The target is a LysR family transcriptional regulator from Bacillota, possibly a single domain of it.

Target sequence: MDLKELITFRTIIQEGTFSKSAMKLNYAQSTITNQIQRLERELGILLFKRGWDAELTPAGKIFAEEVDKLIAHWNFVSDQAKSLQKEEIGQLNIGIMCS

Starting nanobody, numbered sequentially along its chain: QVQLVESGGGLVQAGGSLRLSCAASRRLESYWPMAWFRQAPGKEREFVAKIQLLFDSTTYGDSVKGRFTISRDKGKNTVYLQMDSLKPEDTAVYYCAARDGNGDITEVSRVSYWGQGTQVTVSS

Here is the predicted structure of the unmutated complex.
Amino acid sequence: MDLKELITFRTIIQEGTFSKSAMKLNYAQSTITNQIQRLERELGILLFKRGWDAELTPAGKIFAEEVDKLIAHWNFVSDQAKSLQKEEIGQLNIGIMCS
Amino acid sequence: QVQLVESGGGLVQAGGSLRLSCAASRRLESYWPMAWFRQAPGKEREFVAKIQLLFDSTTYGDSVKGRFTISRDKGKNTVYLQMDSLKPEDTAVYYCAARDGNGDITEVSRVSYWGQGTQVTVSS
């Protein structure tokens, strides 16, 4: 699972359409579509309804509420690692990433 | 099924500030966008600001960017519009809006629920 795919998923919800998301991320719309399709295959679920731009499925709504927490926790762990590296070289506890 | 009630409008001098509130009759789903629109006399209703409740991400119309801030209270069913550096051109009825389902709320035709509006008047 690619963090870029998660960020693209979040951006589509933020912008409301695939087209606006492609513009914001400076990607071709086909790139955005492929990233979402790959994410859906990896999860084994559909996140967006067929025939509607950016409309979430029931599974997509559940995933959306969790994906931002995953991205935020990744950023938190990354910042903690950078802080520890500045004062002394160390490795963050992997348990922070899992909670 | 959702009622939106705006409050906080009034008369204010140019350069002043005002804060609008929009209370929803029930907790809205986190993936619904909410927005403020405004309508000046003789003009069409125009987009002012939106917030995506799930991520608290915001978008603003060009004429208010840098002066207005949309926010929400996670503990209440309430969205706010902080309006700073007000100009006479900001005089309008301000409407709270919500869309039933994820999507773009920047167009009037995409809004599912409207409030009745609150008047904001900015005197020079």

Nothing here has been tested in an assay: all structures and effects on binding are a model's predictions.

## Step 1: position 104

Swapping D to Y at position 104, in the binder's CDR3, is predicted to be deleterious. D104 rests against target T17 and forms a salt bridge with target K20. Tyrosine is bulkier and uncharged, which may be why the model cannot place this variant reliably. The starting design remains the running best.

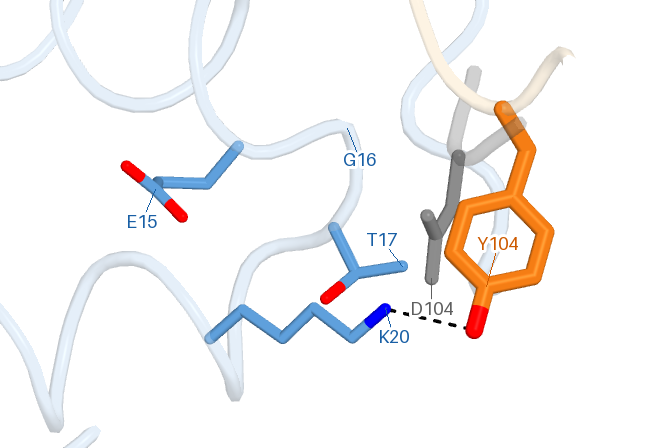
D to Y at position 104, with the old side chain gray, the new one orange, and target residues including T17 and K20 blue. Each close-up shows one of several predicted models, with close polar atoms joined by dashes; a bond that most other predictions lack is treated as absent in the text.

## Step 2: position 55

F to L at position 55, in CDR2, is expected to reduce affinity and is dropped. The F55 ring lies against target helix residues R10, I13, Q14 and D68. Leucine is also hydrophobic but probably covers less of this patch, though its placement is uncertain.

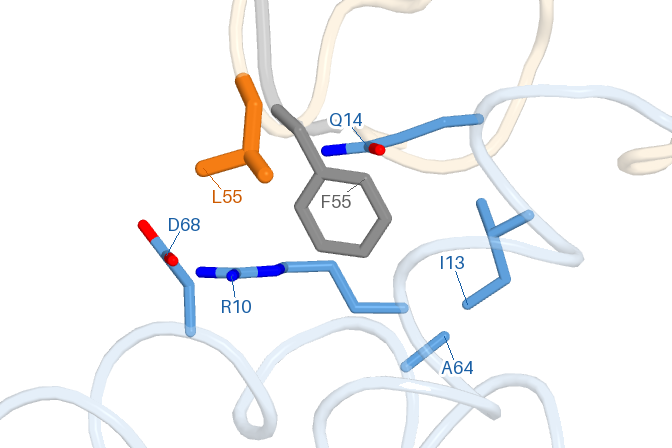
F to L at position 55, beside target R10, I13, Q14 and D68.

## Step 3: positions 55, 103 and 104

Together, F to H at position 55, G to E at position 103 and D to N at position 104 are inferior by the score. The ring becomes more polar, the charge facing target K20 disappears, and a CDR3 glycine grazing target G16 gains a side chain. With no dependable pose, the blame cannot be divided, and all three are discarded.

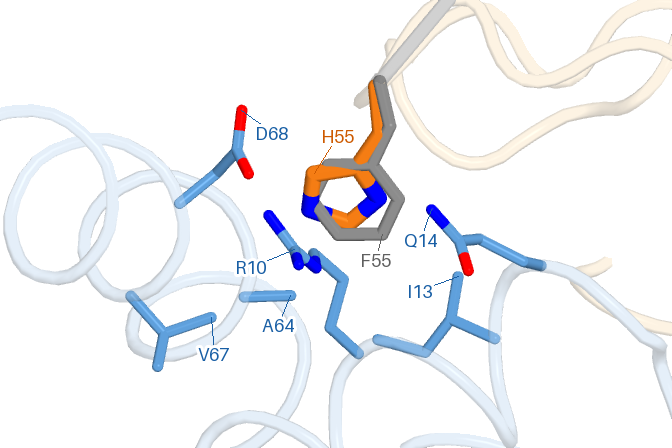
F to H at position 55, laid onto the earlier design's pose near target R10, I13 and D68.

## Step 4: position 52

With Q to R at position 52, in CDR2, the design is expected to be a stronger binder and becomes the running best. Like glutamine, arginine leans on target I13 and hydrogen bonds to its backbone.

The differences lie nearby: binder L54 reaches target D68 and binder N102 bonds to the backbone of target L56, while binder Y31 leaves that leucine and N102 leaves target I13. The longer side chain may settle the loops differently.

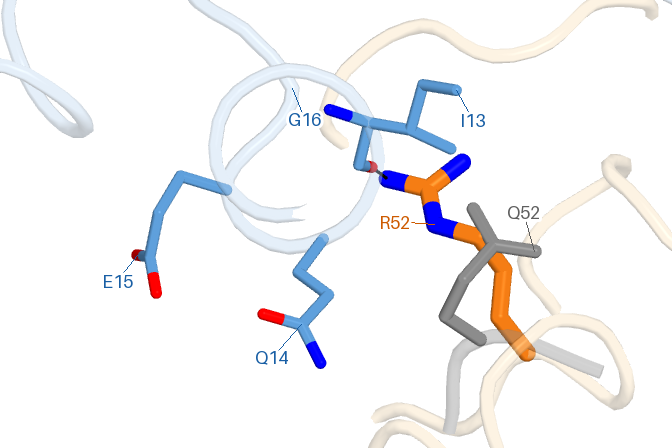
Q to R at position 52, beside target I13 through G16.

## Step 5: positions 31, 54 and 55

Combining Y to R at position 31, L to W at position 54 and F to Y at position 55 makes binding far less likely, by the model. In the running best, which stands, Y31 in CDR1 touches target K61, while L54 and F55 in CDR2 meet the helix around target D68. Larger side chains may crowd that helix, but no reliable pose shows it.

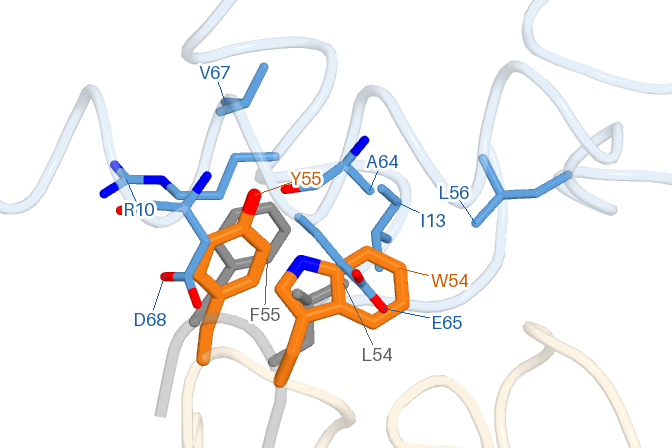
L to W at position 54 and F to Y at position 55, laid onto the earlier pose near target I13, A64 and D68.

## Step 6: position 106

T to D at position 106, in CDR3, is predicted to be strongly deleterious and is rejected. T106 only brushes target K20. An acid near a lysine looks attractive, yet the model finds no convincing complex, and the contacts do not explain why.

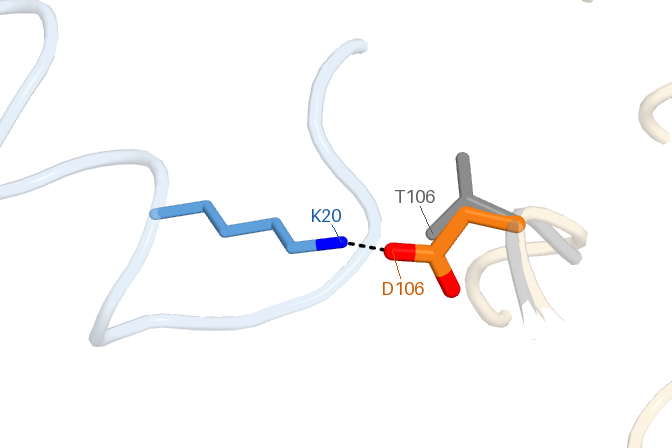
T to D at position 106, beside target K20.

## Step 7: positions 29, 54 and 102

E to P at position 29, L to I at position 54 and N to S at position 102 are jointly expected to enhance affinity, and all enter the running best. Position 29, in CDR1, makes no lasting contact, and I54 keeps the packing against target A64, E65 and D68.

In CDR3, S102 retains hydrogen bonds to the backbone of target A54 and L56. Target E55 now bonds to the backbone of binder S102 and G103 and forms a salt bridge with binder R99. The smaller serine may let the loop sit closer, although this step isolates none of the swaps.

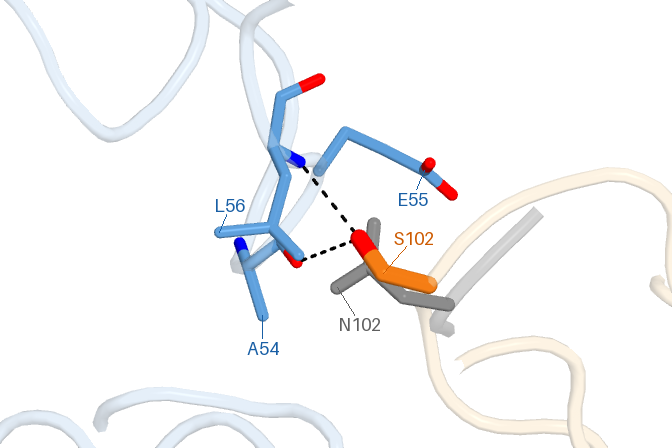
N to S at position 102, beside target A54, E55 and L56.

## Step 8: positions 101, 102 and 112

In CDR3, G to F at position 101, S to N at position 102 and S to D at position 112 are together predicted to be neutral, so the running best stands. F101 adds packing against target D53 and E55, while position 112 stays out of contact. However, target E55 loses its links to binder R99 and G103, and target G16 its backbone bond to binder D104. Gains and losses plausibly cancel.

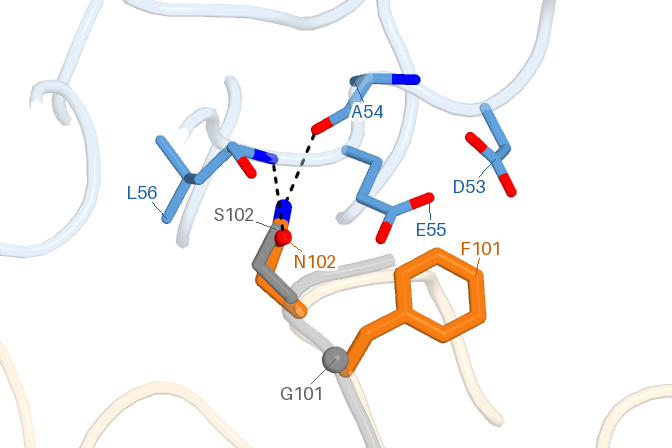
G to F at position 101 and S to N at position 102, beside target D53 through L56.

## Step 9: position 103

G to S at position 103 is superior by the score and is carried forward. Serine keeps glycine's backbone bond to target E55, packs against that residue, and adds hydrogen bonds to the backbone of target G16 and D53. A small polar side chain seems well suited to bridging these two target loops.

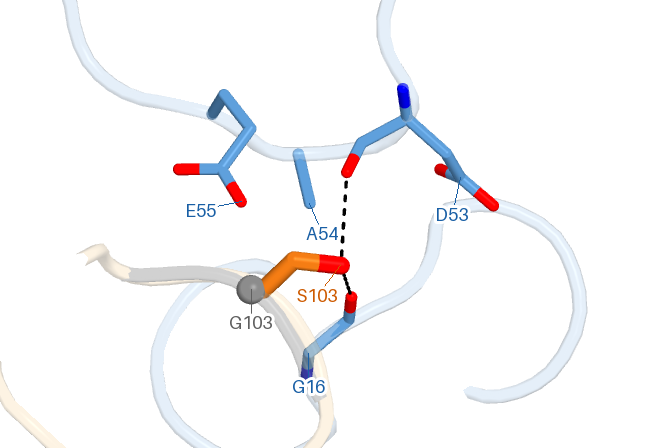
G to S at position 103, among target G16, D53 and E55.

## Step 10: position 102

S to E at position 102 is expected to give a much weaker binder and is set aside. S102 nestles against target L56, bonding to its backbone and that of target A54. A long, charged side chain probably fits poorly there, though the variant has no trustworthy pose.

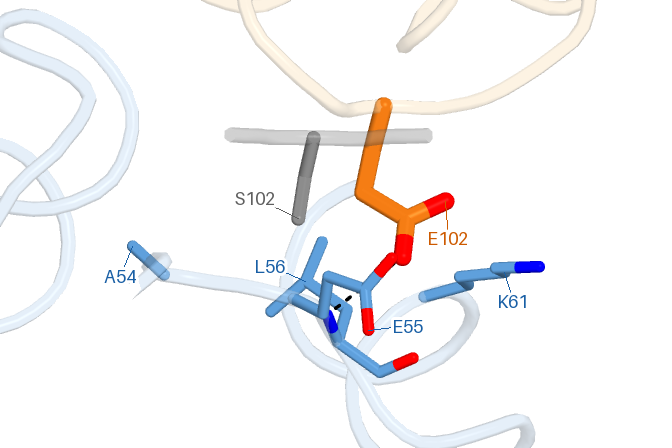
S to E at position 102, near target A54, L56 and K61.

## Step 11: position 53

L to R at position 53, in CDR2, is predicted to be beneficial and joins the running best. Neither side chain touches the target consistently, and binder S57 loses a hydrogen bond to the backbone of target Q14. The contacts leave this gain unexplained.

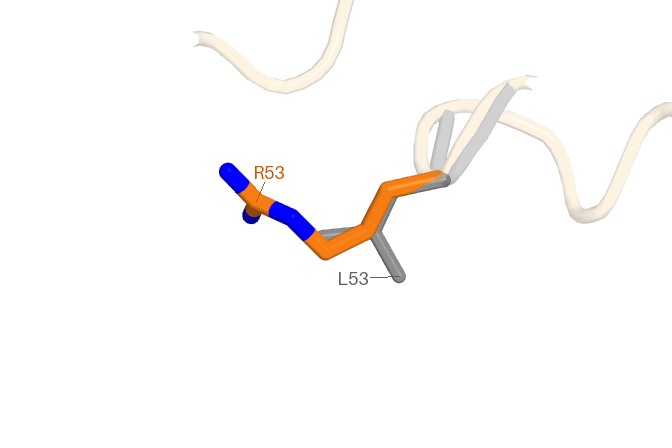
L to R at position 53, with no target residue close enough to draw.

## Step 12: position 104

On its own, D to N at position 104 is expected to reduce affinity sharply, so D104 stays. Asparagine has nearly the same shape and keeps the backbone bond with target G16, but loses the salt bridge to target K20. Binder S103 also shifts its hydrogen bonding from target G16 and D53 toward E55. As in step 1, the negative charge appears to matter.

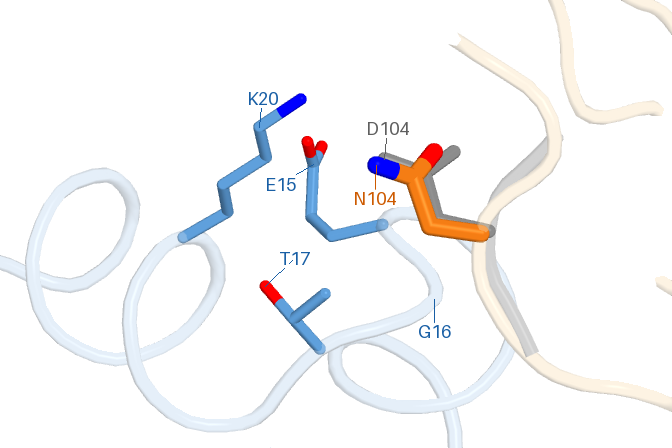
D to N at position 104, beside target G16, T17 and K20.

## Step 13: position 99

R to G at position 99, in CDR3, is far inferior by the score and is not kept. The salt bridge to target E55 vanishes, and binder S103 loses its bond to target G16. New hydrogen bonds from binder S57 and S103 apparently cannot replace the charge pair.

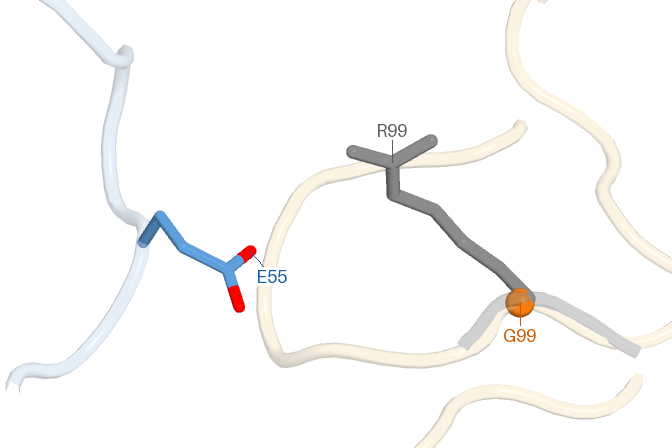
R to G at position 99, beside target E55.

## Step 14: positions 52, 102 and 104

A variant with R to V at position 52, S to L at position 102 and D to G at position 104 is far less likely to bind, by the model, and is discarded. The original residues make polar contacts with target I13, A54, L56 and K20. None of the replacements has a polar side chain, a plausible reason why no clear pose emerges.

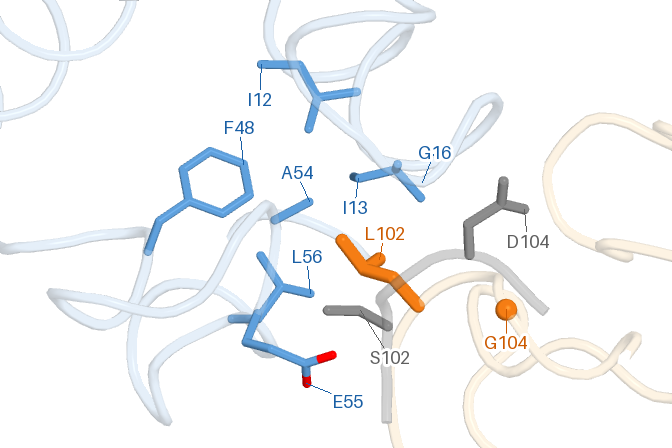
S to L at position 102 and D to G at position 104, near target G16, A54 and L56.

## Step 15: position 103

S to Y at position 103 is expected to leave affinity about unchanged, and the running best keeps serine. Tyrosine gives up the hydrogen bonds to target G16, D53 and E55 and instead lies against target T17 and D53. Here, ring packing seems able to stand in for polar bonds.

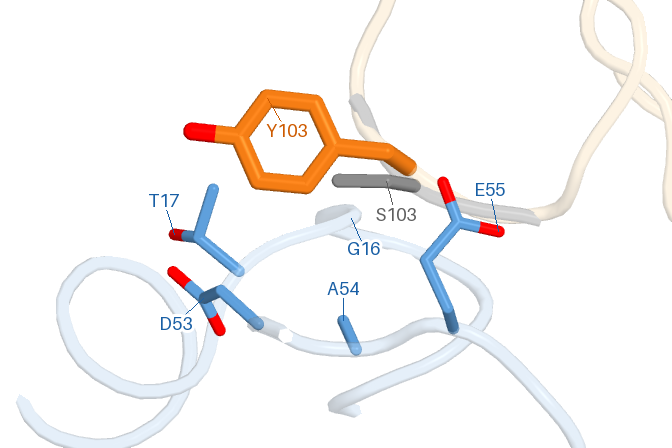
S to Y at position 103, among target T17, D53 and E55.

## Step 16: position 52

The model predicts R to S at position 52 to be strongly deleterious, so R52 remains. Both glutamine and arginine reach target I13 and bond to its backbone. Serine is probably too short, although the variant cannot be placed with confidence.

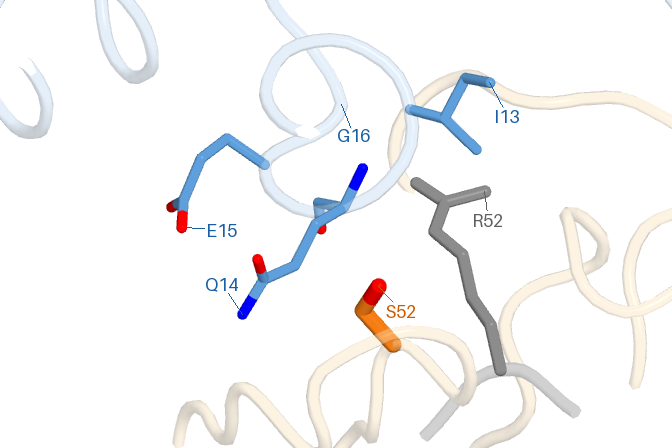
R to S at position 52, beside target I13 through G16.

## Step 17: positions 30, 55 and 57

S to D at position 30, F to Y at position 55 and S to G at position 57 are expected to make a much weaker binder, and none is kept. S30, in CDR1, hydrogen bonds to target E65, which could repel aspartate. A hydroxyl may crowd the F55 site, now extending to target V67 and I71, and glycine removes the side chain resting on target Q14. Without a reliable pose, any of these could be responsible.

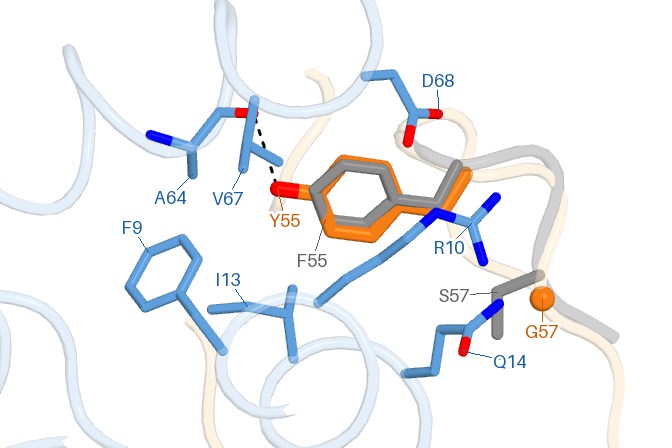
F to Y at position 55 and S to G at position 57, near target R10, Q14 and D68.

## Step 18: position 50

By the score, K to Q at position 50, in CDR2, is far inferior, and lysine stays. K50 donates a hydrogen bond to the backbone of target E15 at a helix end, where a positive charge may be favored. Glutamine makes no lasting contact. Despite some new contacts elsewhere, binder F55 also loses its backbone bond to target D68, and binder S103 its bonds to target G16 and D53.

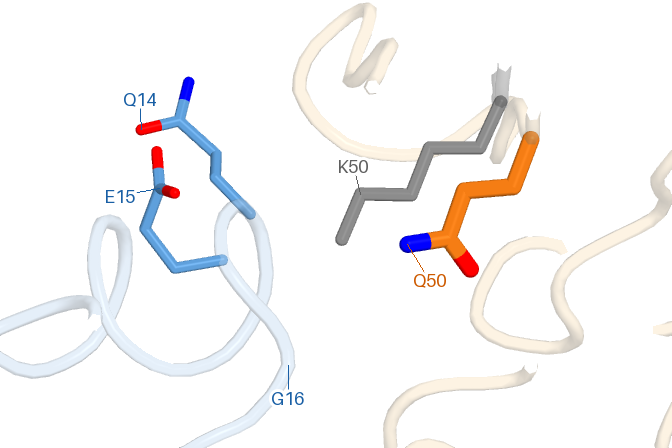
K to Q at position 50, beside target Q14, E15 and G16.

## Step 19: positions 54, 57 and 106

I to E at position 54, S to N at position 57 and T to E at position 106 are expected to reduce affinity greatly and are rejected. Binder I54 rests on target A64 and D68, binder S57 on target Q14, and binder T106 now hydrogen bonds to target K20. Glutamate may be repelled by target D68, but the pose is uncertain and no swap is isolated.

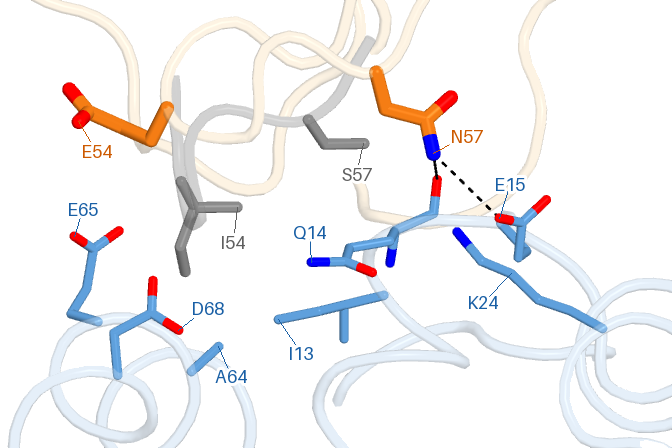
I to E at position 54 and S to N at position 57, near target Q14, A64 and D68.

## What this target wants

The best design overall is the running best from step 11: QVQLVESGGGLVQAGGSLRLSCAASRRLPSYWPMAWFRQAPGKEREFVAKIRRIFDSTTYGDSVKGRFTISRDKGKNTVYLQMDSLKPEDTAVYYCAARDGSSDITEVSRVSYWGQGTQVTVSS

It carries P29, R52, R53, I54, S102 and S103 and is far superior to the start by the score, with moderate confidence in its predicted interface.

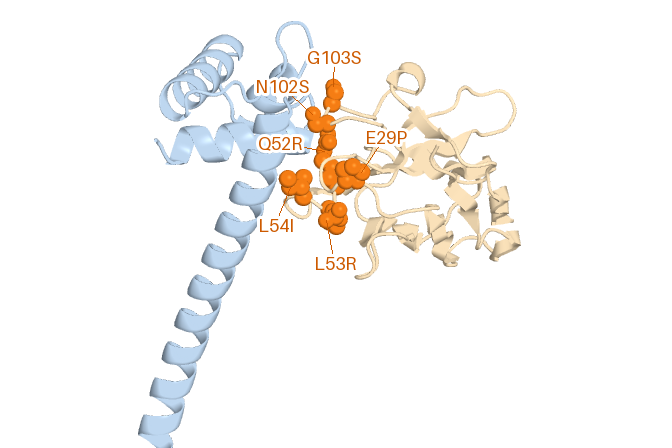
The final complex, with the target pale blue, the binder pale orange and side chains that differ from the start as orange spheres.

In CDR2, the predictions favor hydrophobic side chains against the target's helices: phenylalanine at position 55 and an aliphatic residue at 54. Beside them, the long, positive K50 and R52 reach the backbone of target E15 and I13. In CDR3, they favor compact polar residues at 102 and 103, though 103 tolerates tyrosine, flanked by salt bridges from binder R99 to target E55 and from binder D104 to target K20.

The predictions argue against removing the charges at binder positions 50, 99 and 104, shortening R52, replacing F55, or placing an acid at 102 or 106. Acids at 30 and 54 are also suspect, though they appear only alongside other swaps.